The starting design is a 90-residue minibinder that sits with its second and third helices against a largely helical face of its target, a GYD domain superfamily protein from the Terrabacteria group.

Target sequence: MTFVTLVRLTTEGAKTIGEGRKRYEAYEKLVNDAGGRVVAAYGLLGEYDIVTVTELPNEKAAARIALAAGSRGTVSTQTLTAIPIKEFYDMAEEAVGAAKAAR

Starting binder: MTAGELLKKYINESNFSEEDKDLLKMIIDSEVYEDLSDREILKALRRFARKAFDLEDKKTMFKIVRRVRREVLGEDDEEDEEEEEELLNH

A model of the two together, with the target as the first chain:
Amino acid sequence: MTFVTLVRLTTEGAKTIGEGRKRYEAYEKLVNDAGGRVVAAYGLLGEYDIVTVTELPNEKAAARIALAAGSRGTVSTQTLTAIPIKEFYDMAEEAVGAAKAAR
Amino acid sequence: MTAGELLKKYINESNFSEEDKDLLKMIIDSEVYEDLSDREILKALRRFARKAFDLEDKKTMFKIVRRVRREVLGEDDEEDEEEEEELLNH
Repeated sequence: MTFVTLVRLTTEGAKTIGEGRKRYEAYEKLVNDAGGRVVAAYGLLGEYDIVTVTELPNEKAAARIALAAGSRGTVSTQTLTAIPIKEFYDMAEEAVGAAKAAR
Repeated sequence: MTAGELLKKYINESNFSEEDKDLLKMIIDSEVYEDLSDREILKALRRFARKAFDLEDKKTMFKIVRRVRREVLGEDDEEDEEEEEELLNH
């Protein structure tokens, strides 16, 4: 399953940004040890500071790994379940068809 | 024994599911916590549990953290007790 995690640095995270690479690398290792992988990661300009795209076995694993990374107090995170865009539209088209049949 | 070692011992003895025990031990041994002191690890794990667990599992984790804090640091943390009381009152 694919997940998107939006990251904001806390005051402590921004103050200690020189350690940020090490913290990211530790997060990536934790994802790998949980049987997943980081598909993509970016630094952002704007409201959020970092975004990651991961593959992990389930929503519980993804949420817990993000919370573990944030538990030391350097970031806050929001984790979203991602659906590949083709699958997303296939699901939407199925729902429209089912709604029409039920009428 | 380090805080990490005692945490894993008491987690293994707890009522957590085998899945949760495995995940907690993985987090404790992870590089995410590598540069943290025993005190910092205990605080971080408490923050994790507050957000990640339901009420019953939070109580279990808070009891483990408090026990390890006492055994490793020789302290009862008034802040931890206040948060536990708030949790139990809601």

On binder helix 2, D20 forms salt bridges with target K60 and R64, while L23, M26 and I27 rest on target L30, D33, A34, R64 and A68. Binder E31 and V32 lie near target A26, and binder Y33 hydrogen-bonds to target S71. The following loop meets target R72, and helix 3 covers target L67, A68 and S71.

All structures here are computed, and every effect on binding is a model's judgment of the interface rather than a measurement. Each variant is made from the parent, meaning the best design so far, and replaces it only by outperforming it.

## Variant 1: I27F/E31L/Y33F

What happens when binder helix 2 takes I27F/E31L/Y33F?

Result: Predicted binding is greatly improved, and this becomes the parent. The pose shifts. Binder residue 33 loses its hydroxyl and its hydrogen bond to target S71, and now lies against target K22, E25, A26 and K29. Binder L31 leaves that patch and only grazes target R72, while F27 stays on target A68.

Binder E19, S30 and E34 gain contacts with target R64, A26 and K22 respectively, as binder M26 and V32 lose some packing. A phenyl ring plausibly suits a small alanine surrounded by the carbon stems of charged side chains, but no single mutation can be credited.

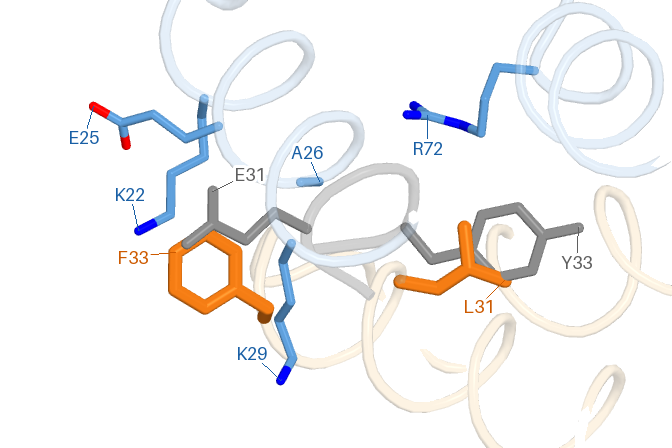
Y33F and E31L near target K22, E25, A26, K29 and R72, with the old binder laid onto the new pose, old side chains gray, new ones orange and target residues blue. Each close-up shows one of several predicted models, with close polar atoms joined by dashes; the text follows the consensus of the predictions, so the two can differ.

## Variant 2: F48Y

Does adding a ring hydroxyl on helix 3, through F48Y, matter?

Result: Computed binding goes up, and the mutation is carried forward. Tyrosine rests on target L67 and A68 just as phenylalanine does, so the contacts do not explain the gain.

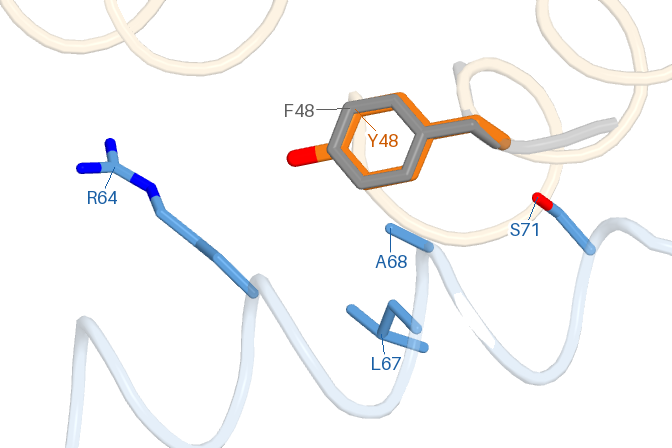
F48Y beside target R64, L67, A68 and S71.

## Variant 3: L23F/M61G

How does the design respond to L23F/M61G, on helices 2 and 4?

Result: It far outperforms the parent in silico and takes its place. Binder L23 reaches only target R64, whereas F23 spans target L30, R64, I65 and A68. The larger ring probably fills this mostly nonpolar patch better. Binder position 61 has no stable target contact before or after, so L23F is the likelier cause, though it is not tested alone.

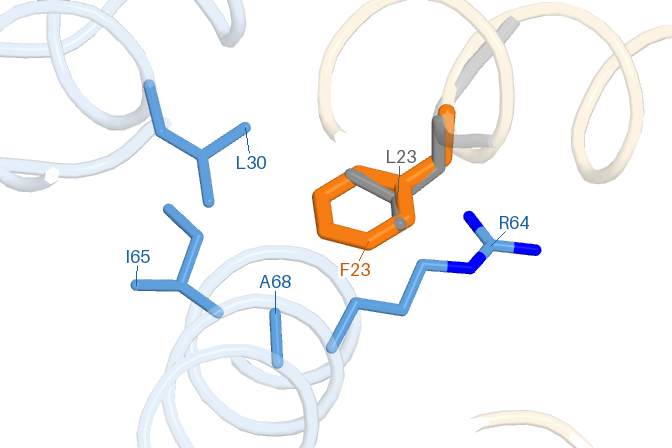
L23F among target L30, R64, I65 and A68.

## Variant 4: F33N/R47H

What follows from F33N/R47H, one mutation on each interface helix?

Result: The variant is much less likely to bind, by the model. The ring covering target E25, A26 and K29 gives way to a short amide that only skims K29. Binder H47 still touches target S71, but hydrogen-bonds to the backbone there instead of at target R72. Lost ring packing is a reasonable suspect, although either mutation may contribute.

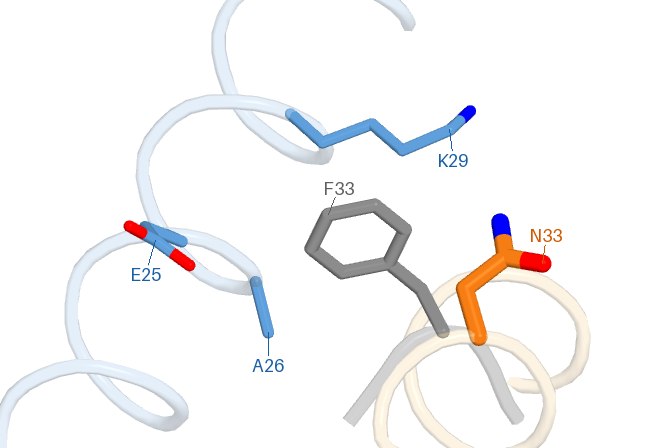
F33N beside target E25, A26 and K29.

## Variant 5: F27M/L36M

What do two flexible methionines, F27M/L36M, do in helix 2 and the adjoining loop?

Result: Predicted binding is essentially unchanged, so the parent stays. Binder M27 keeps the contact with target A68, while M36 loosens from target R72. New contacts elsewhere, including a salt bridge from binder E34 to target R23, bring no net gain. Binder position 27 appears not to need a ring.

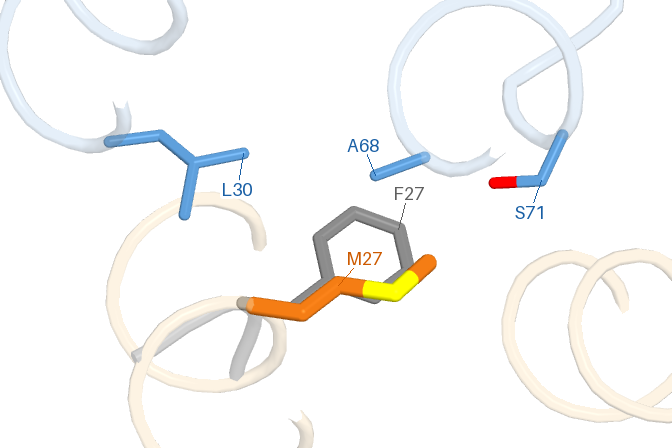
F27M near target L30, A68 and S71.

## Variant 6: R47E

Does reversing a charge on helix 3 with R47E make a difference?

Result: Computed binding stays about level, and the mutation is not kept. Glutamate still leans on target S71 but lacks arginine's hydrogen bond to the backbone of target R72. Binder K51 gains one to the backbone of target G70, which may compensate.

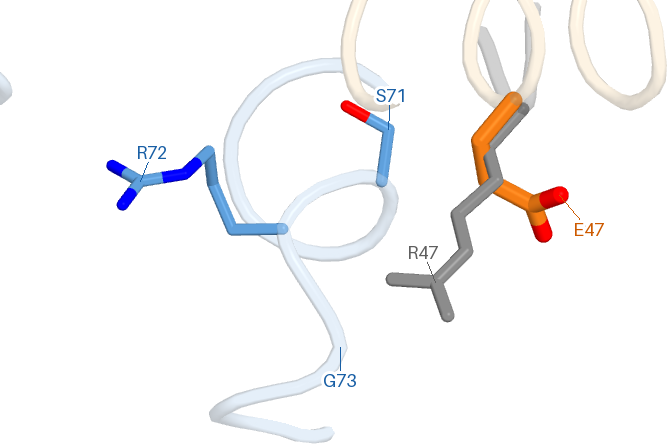
R47E beside target S71, R72 and G73.

## Variant 7: F23I

How does a branched aliphatic side chain fare on helix 2, with F23I?

Result: It underperforms in silico. Isoleucine keeps target R64 but loses target L30, I65 and A68, and new contacts elsewhere do not make up the difference. This single mutation suggests that being hydrophobic is not enough here: the side chain also needs the reach and breadth of the ring.

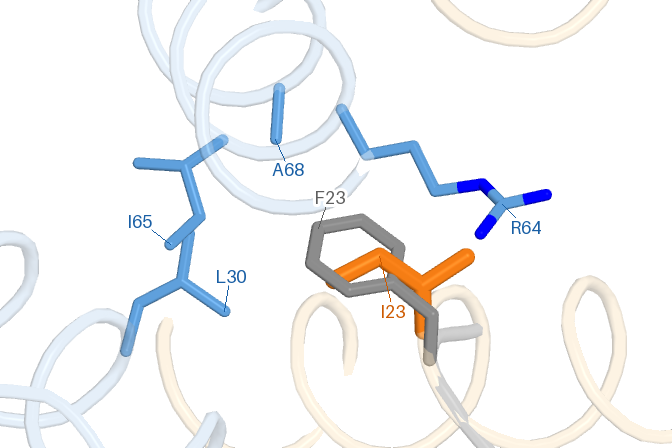
F23I among target L30, R64, I65 and A68.

## Variant 8: F33P/L55K

What is the effect of F33P/L55K, on helices 2 and 4?

Result: Predicted binding is reduced. Proline gives up the packing on target E25, A26 and K29 and merely brushes target K22. It also lacks the backbone NH that helices use for hydrogen bonding. Binder position 55 makes no lasting target contact in either form, which points to F33P without isolating it.

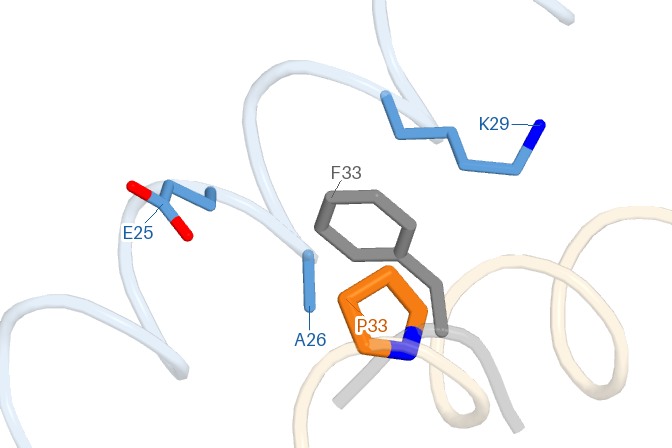
F33P near target E25, A26 and K29.

## Variant 9: F23Y/L31S/Y48E

Where do three more polar side chains, F23Y/L31S/Y48E, take the design?

Result: Computed binding goes down sharply. The model cannot place the binder reliably, so new contacts cannot be read. In the parent, binder F23 and Y48 cover largely nonpolar surface around target A68, while binder L31 hardly meets the target. Burying a hydroxyl or a carboxylate on that surface could be costly, but the three effects cannot be separated.

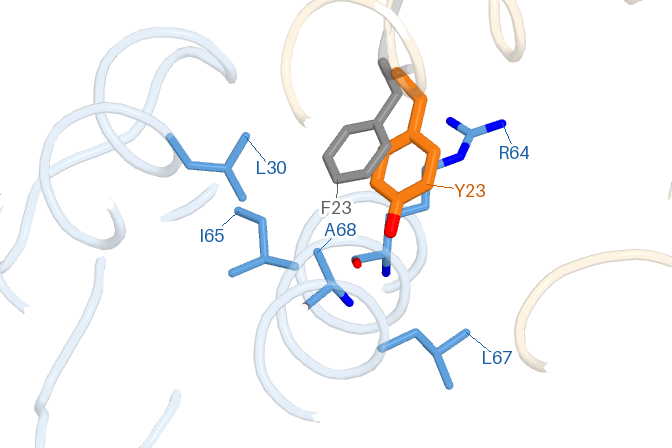
F23Y laid onto the parent's pose, with target L30, R64, I65, L67 and A68.

## Variant 10: E19L/F33M/A44E

What comes of E19L/F33M/A44E, spread across both interface helices?

Result: This variant underperforms by a wide margin in silico. E19L removes salt bridges to target K60 and R64, and binder M33 touches target E25 and K29 but misses A26. Binder E44 gains a salt bridge to target R72, while binder L36 loses its contact there. The new ion pair apparently cannot offset the combined losses.

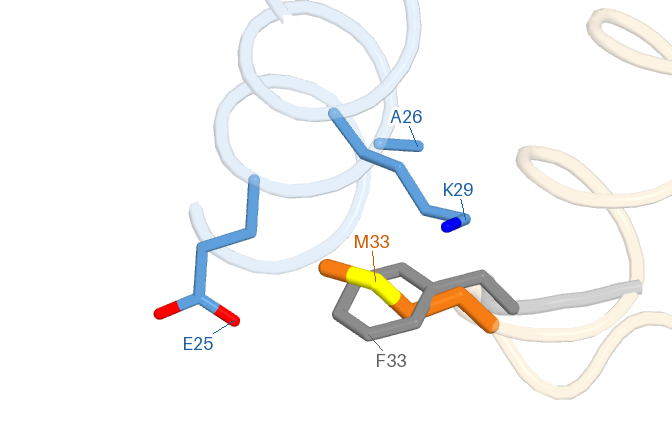
F33M beside target E25, A26 and K29.

## Variant 11: Y48Q

What if an amide replaces the ring on helix 3, as in Y48Q?

Result: By the model, the design is less likely to bind. Glutamine hydrogen-bonds to target S71, and binder K51 adds hydrogen bonds nearby, but the ring's packing on target L67 and A68 is gone. Covering those nonpolar residues seems worth more, perhaps because polar groups must give up water to bond with each other.

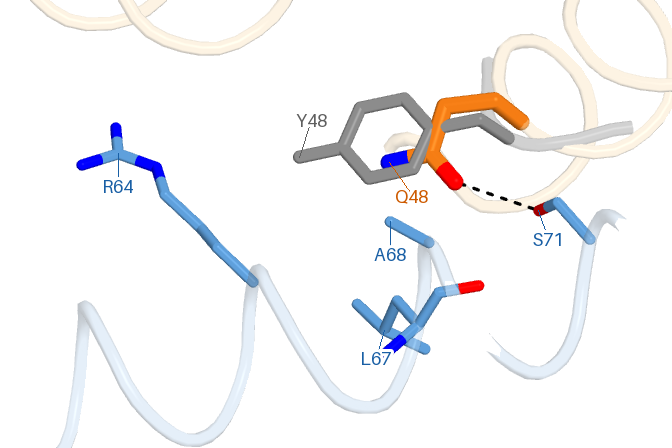
Y48Q near target R64, L67, A68 and S71.

## Variant 12: F23D/S30V

How does helix 2 take the pair F23D/S30V?

Result: Predicted binding is greatly reduced, and no dependable pose emerges. In the parent's arrangement, aspartate would put a short, charged group against target L30, I65 and A68, probably a poor match even with target R64 nearby. Valine replaces a serine resting on target A26, and its share of the loss is unknown.

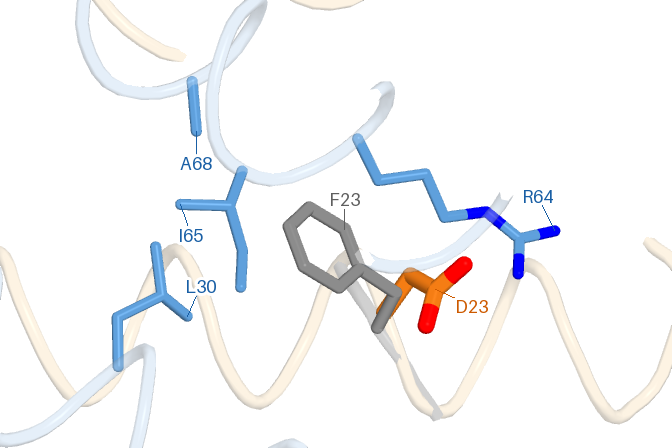
F23D laid onto the parent's pose, with target L30, R64, I65 and A68.

## Variant 13: S30R

What does a long, positive side chain do midway along helix 2, with S30R?

Result: Computed binding goes down. Serine touches only target A26, whereas arginine also reaches target K29 and L30 and forms a salt bridge with target D33. However, its charge sits close to that of target K29, and binder E19 and E34 lose packing on target K60 and K22 respectively. Repulsion and crowding may outweigh the added contacts.

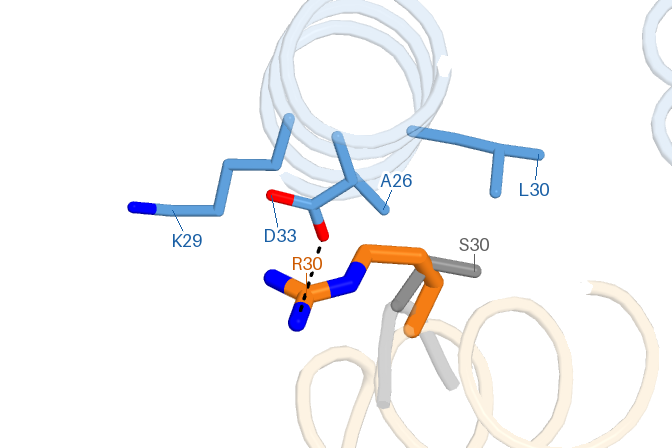
S30R among target A26, K29, L30 and D33.

## Variant 14: F27L/L31M

Does exchanging hydrophobic residues on helix 2, through F27L/L31M, change the prediction?

Result: The variant roughly ties with the parent in silico and is not adopted. Binder L27 still sits on target A68, and M31, like the leucine it replaces, scarcely reaches target R72. Both positions seem to accept other nonpolar side chains.

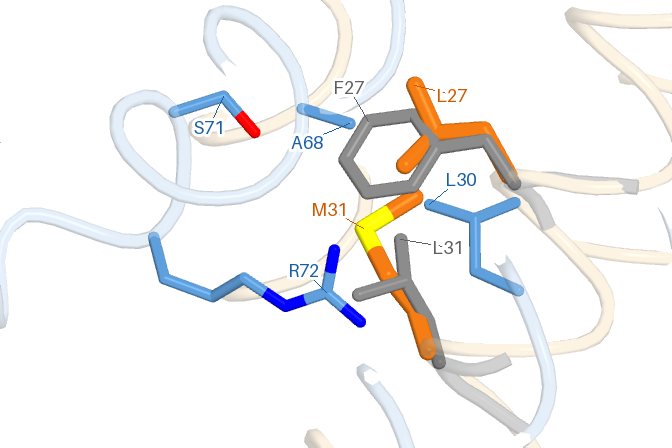
F27L and L31M near target L30, A68, S71 and R72.

## Variant 15: L31I/F33L

And what about L31I/F33L, on the same helix?

Result: The model finds this variant less likely to bind. Binder position 31 remains marginal at target R72, but binder L33 holds only target K29, letting go of E25 and A26. Binder E34 also loses target K22. Leucine probably covers this patch less well than a flat ring, though L31I may play a part.

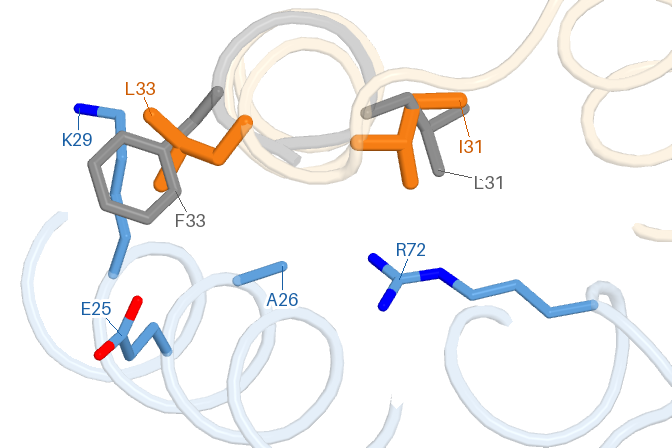
F33L and L31I near target E25, A26, K29 and R72.

## Variant 16: F23L/D29S/E34R

What happens with F23L/D29S/E34R, which restores a leucine and makes helix 2 less acidic?

Result: Predicted binding falls steeply, and the model settles on no trustworthy placement. The mutations remove the ring at binder position 23 and put a positive charge where binder E34 pairs with target R72. Binder D29 only grazes target K29 in the parent. Since earlier designs dock with L23, the charge reversal is a plausible contributor.

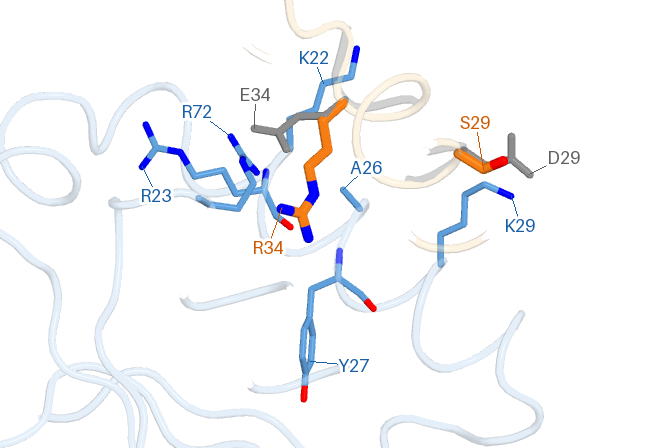
E34R and D29S laid onto the parent's pose, with target K22, R23, A26, Y27, K29 and R72.

## Variant 17: E34K

What does E34K do on its own, at the end of helix 2?

Result: Computed binding drops a long way. Glutamate lies against target K22, R23 and A26 and forms a salt bridge with target R72. Lysine loses R23 and R72 and pairs with target E25 instead, while neighboring binder F33 loses target E25 and A26. The reversal seems both to mismatch a basic patch and to disturb the ring beside it.

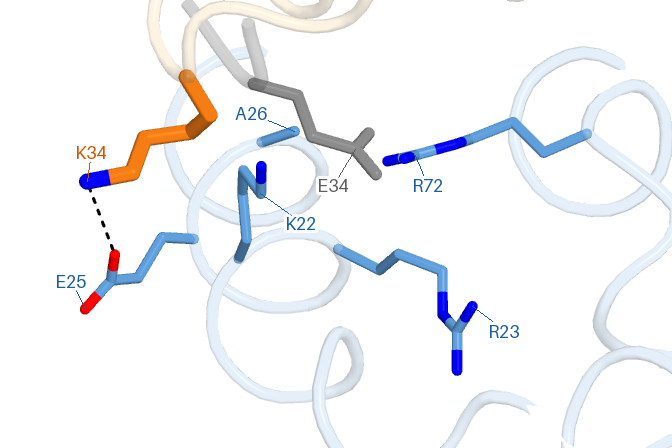
E34K among target K22, R23, E25, A26 and R72.

## The final design and what the target wants

The best design is variant 3, which carries L23F/I27F/E31L/Y33F/F48Y/M61G. Its predicted binding is far better than that of the start, and its interface is modelled with confidence.

Final binder: MTAGELLKKYINESNFSEEDKDFLKMFIDSLVFEDLSDREILKALRRYARKAFDLEDKKTGFKIVRRVRREVLGEDDEEDEEEEEELLNH

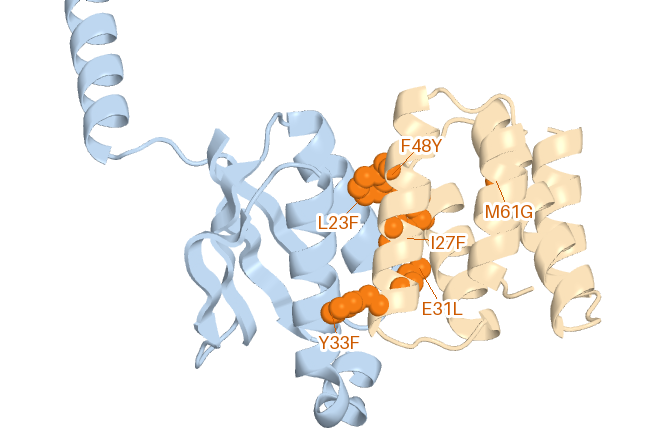
The whole final complex, with the target pale blue, the binder pale orange and side chains that differ from the start as orange spheres.

The predictions favor aromatic rings at three binder positions: F23 over target L30, R64, I65 and A68; F33 over target E25, A26 and K29; and Y48, preferred to phenylalanine, over target L67 and A68. They also favor acidic residues at both ends of helix 2. Binder E19 and D20 face the basic patch of target K60 and R64, while binder E34 pairs with target R72. Of these acids, only E34 is tested alone.

There is more freedom at binder position 27, where phenylalanine, methionine and leucine all reach target A68, and at binder position 47, which tolerates either charge. The predictions argue against smaller or non-aromatic replacements for the three rings, a positive charge at binder position 34, and arginine in place of binder S30. In these models, an extra hydrogen bond or salt bridge does not repay the loss of packing by one of those rings.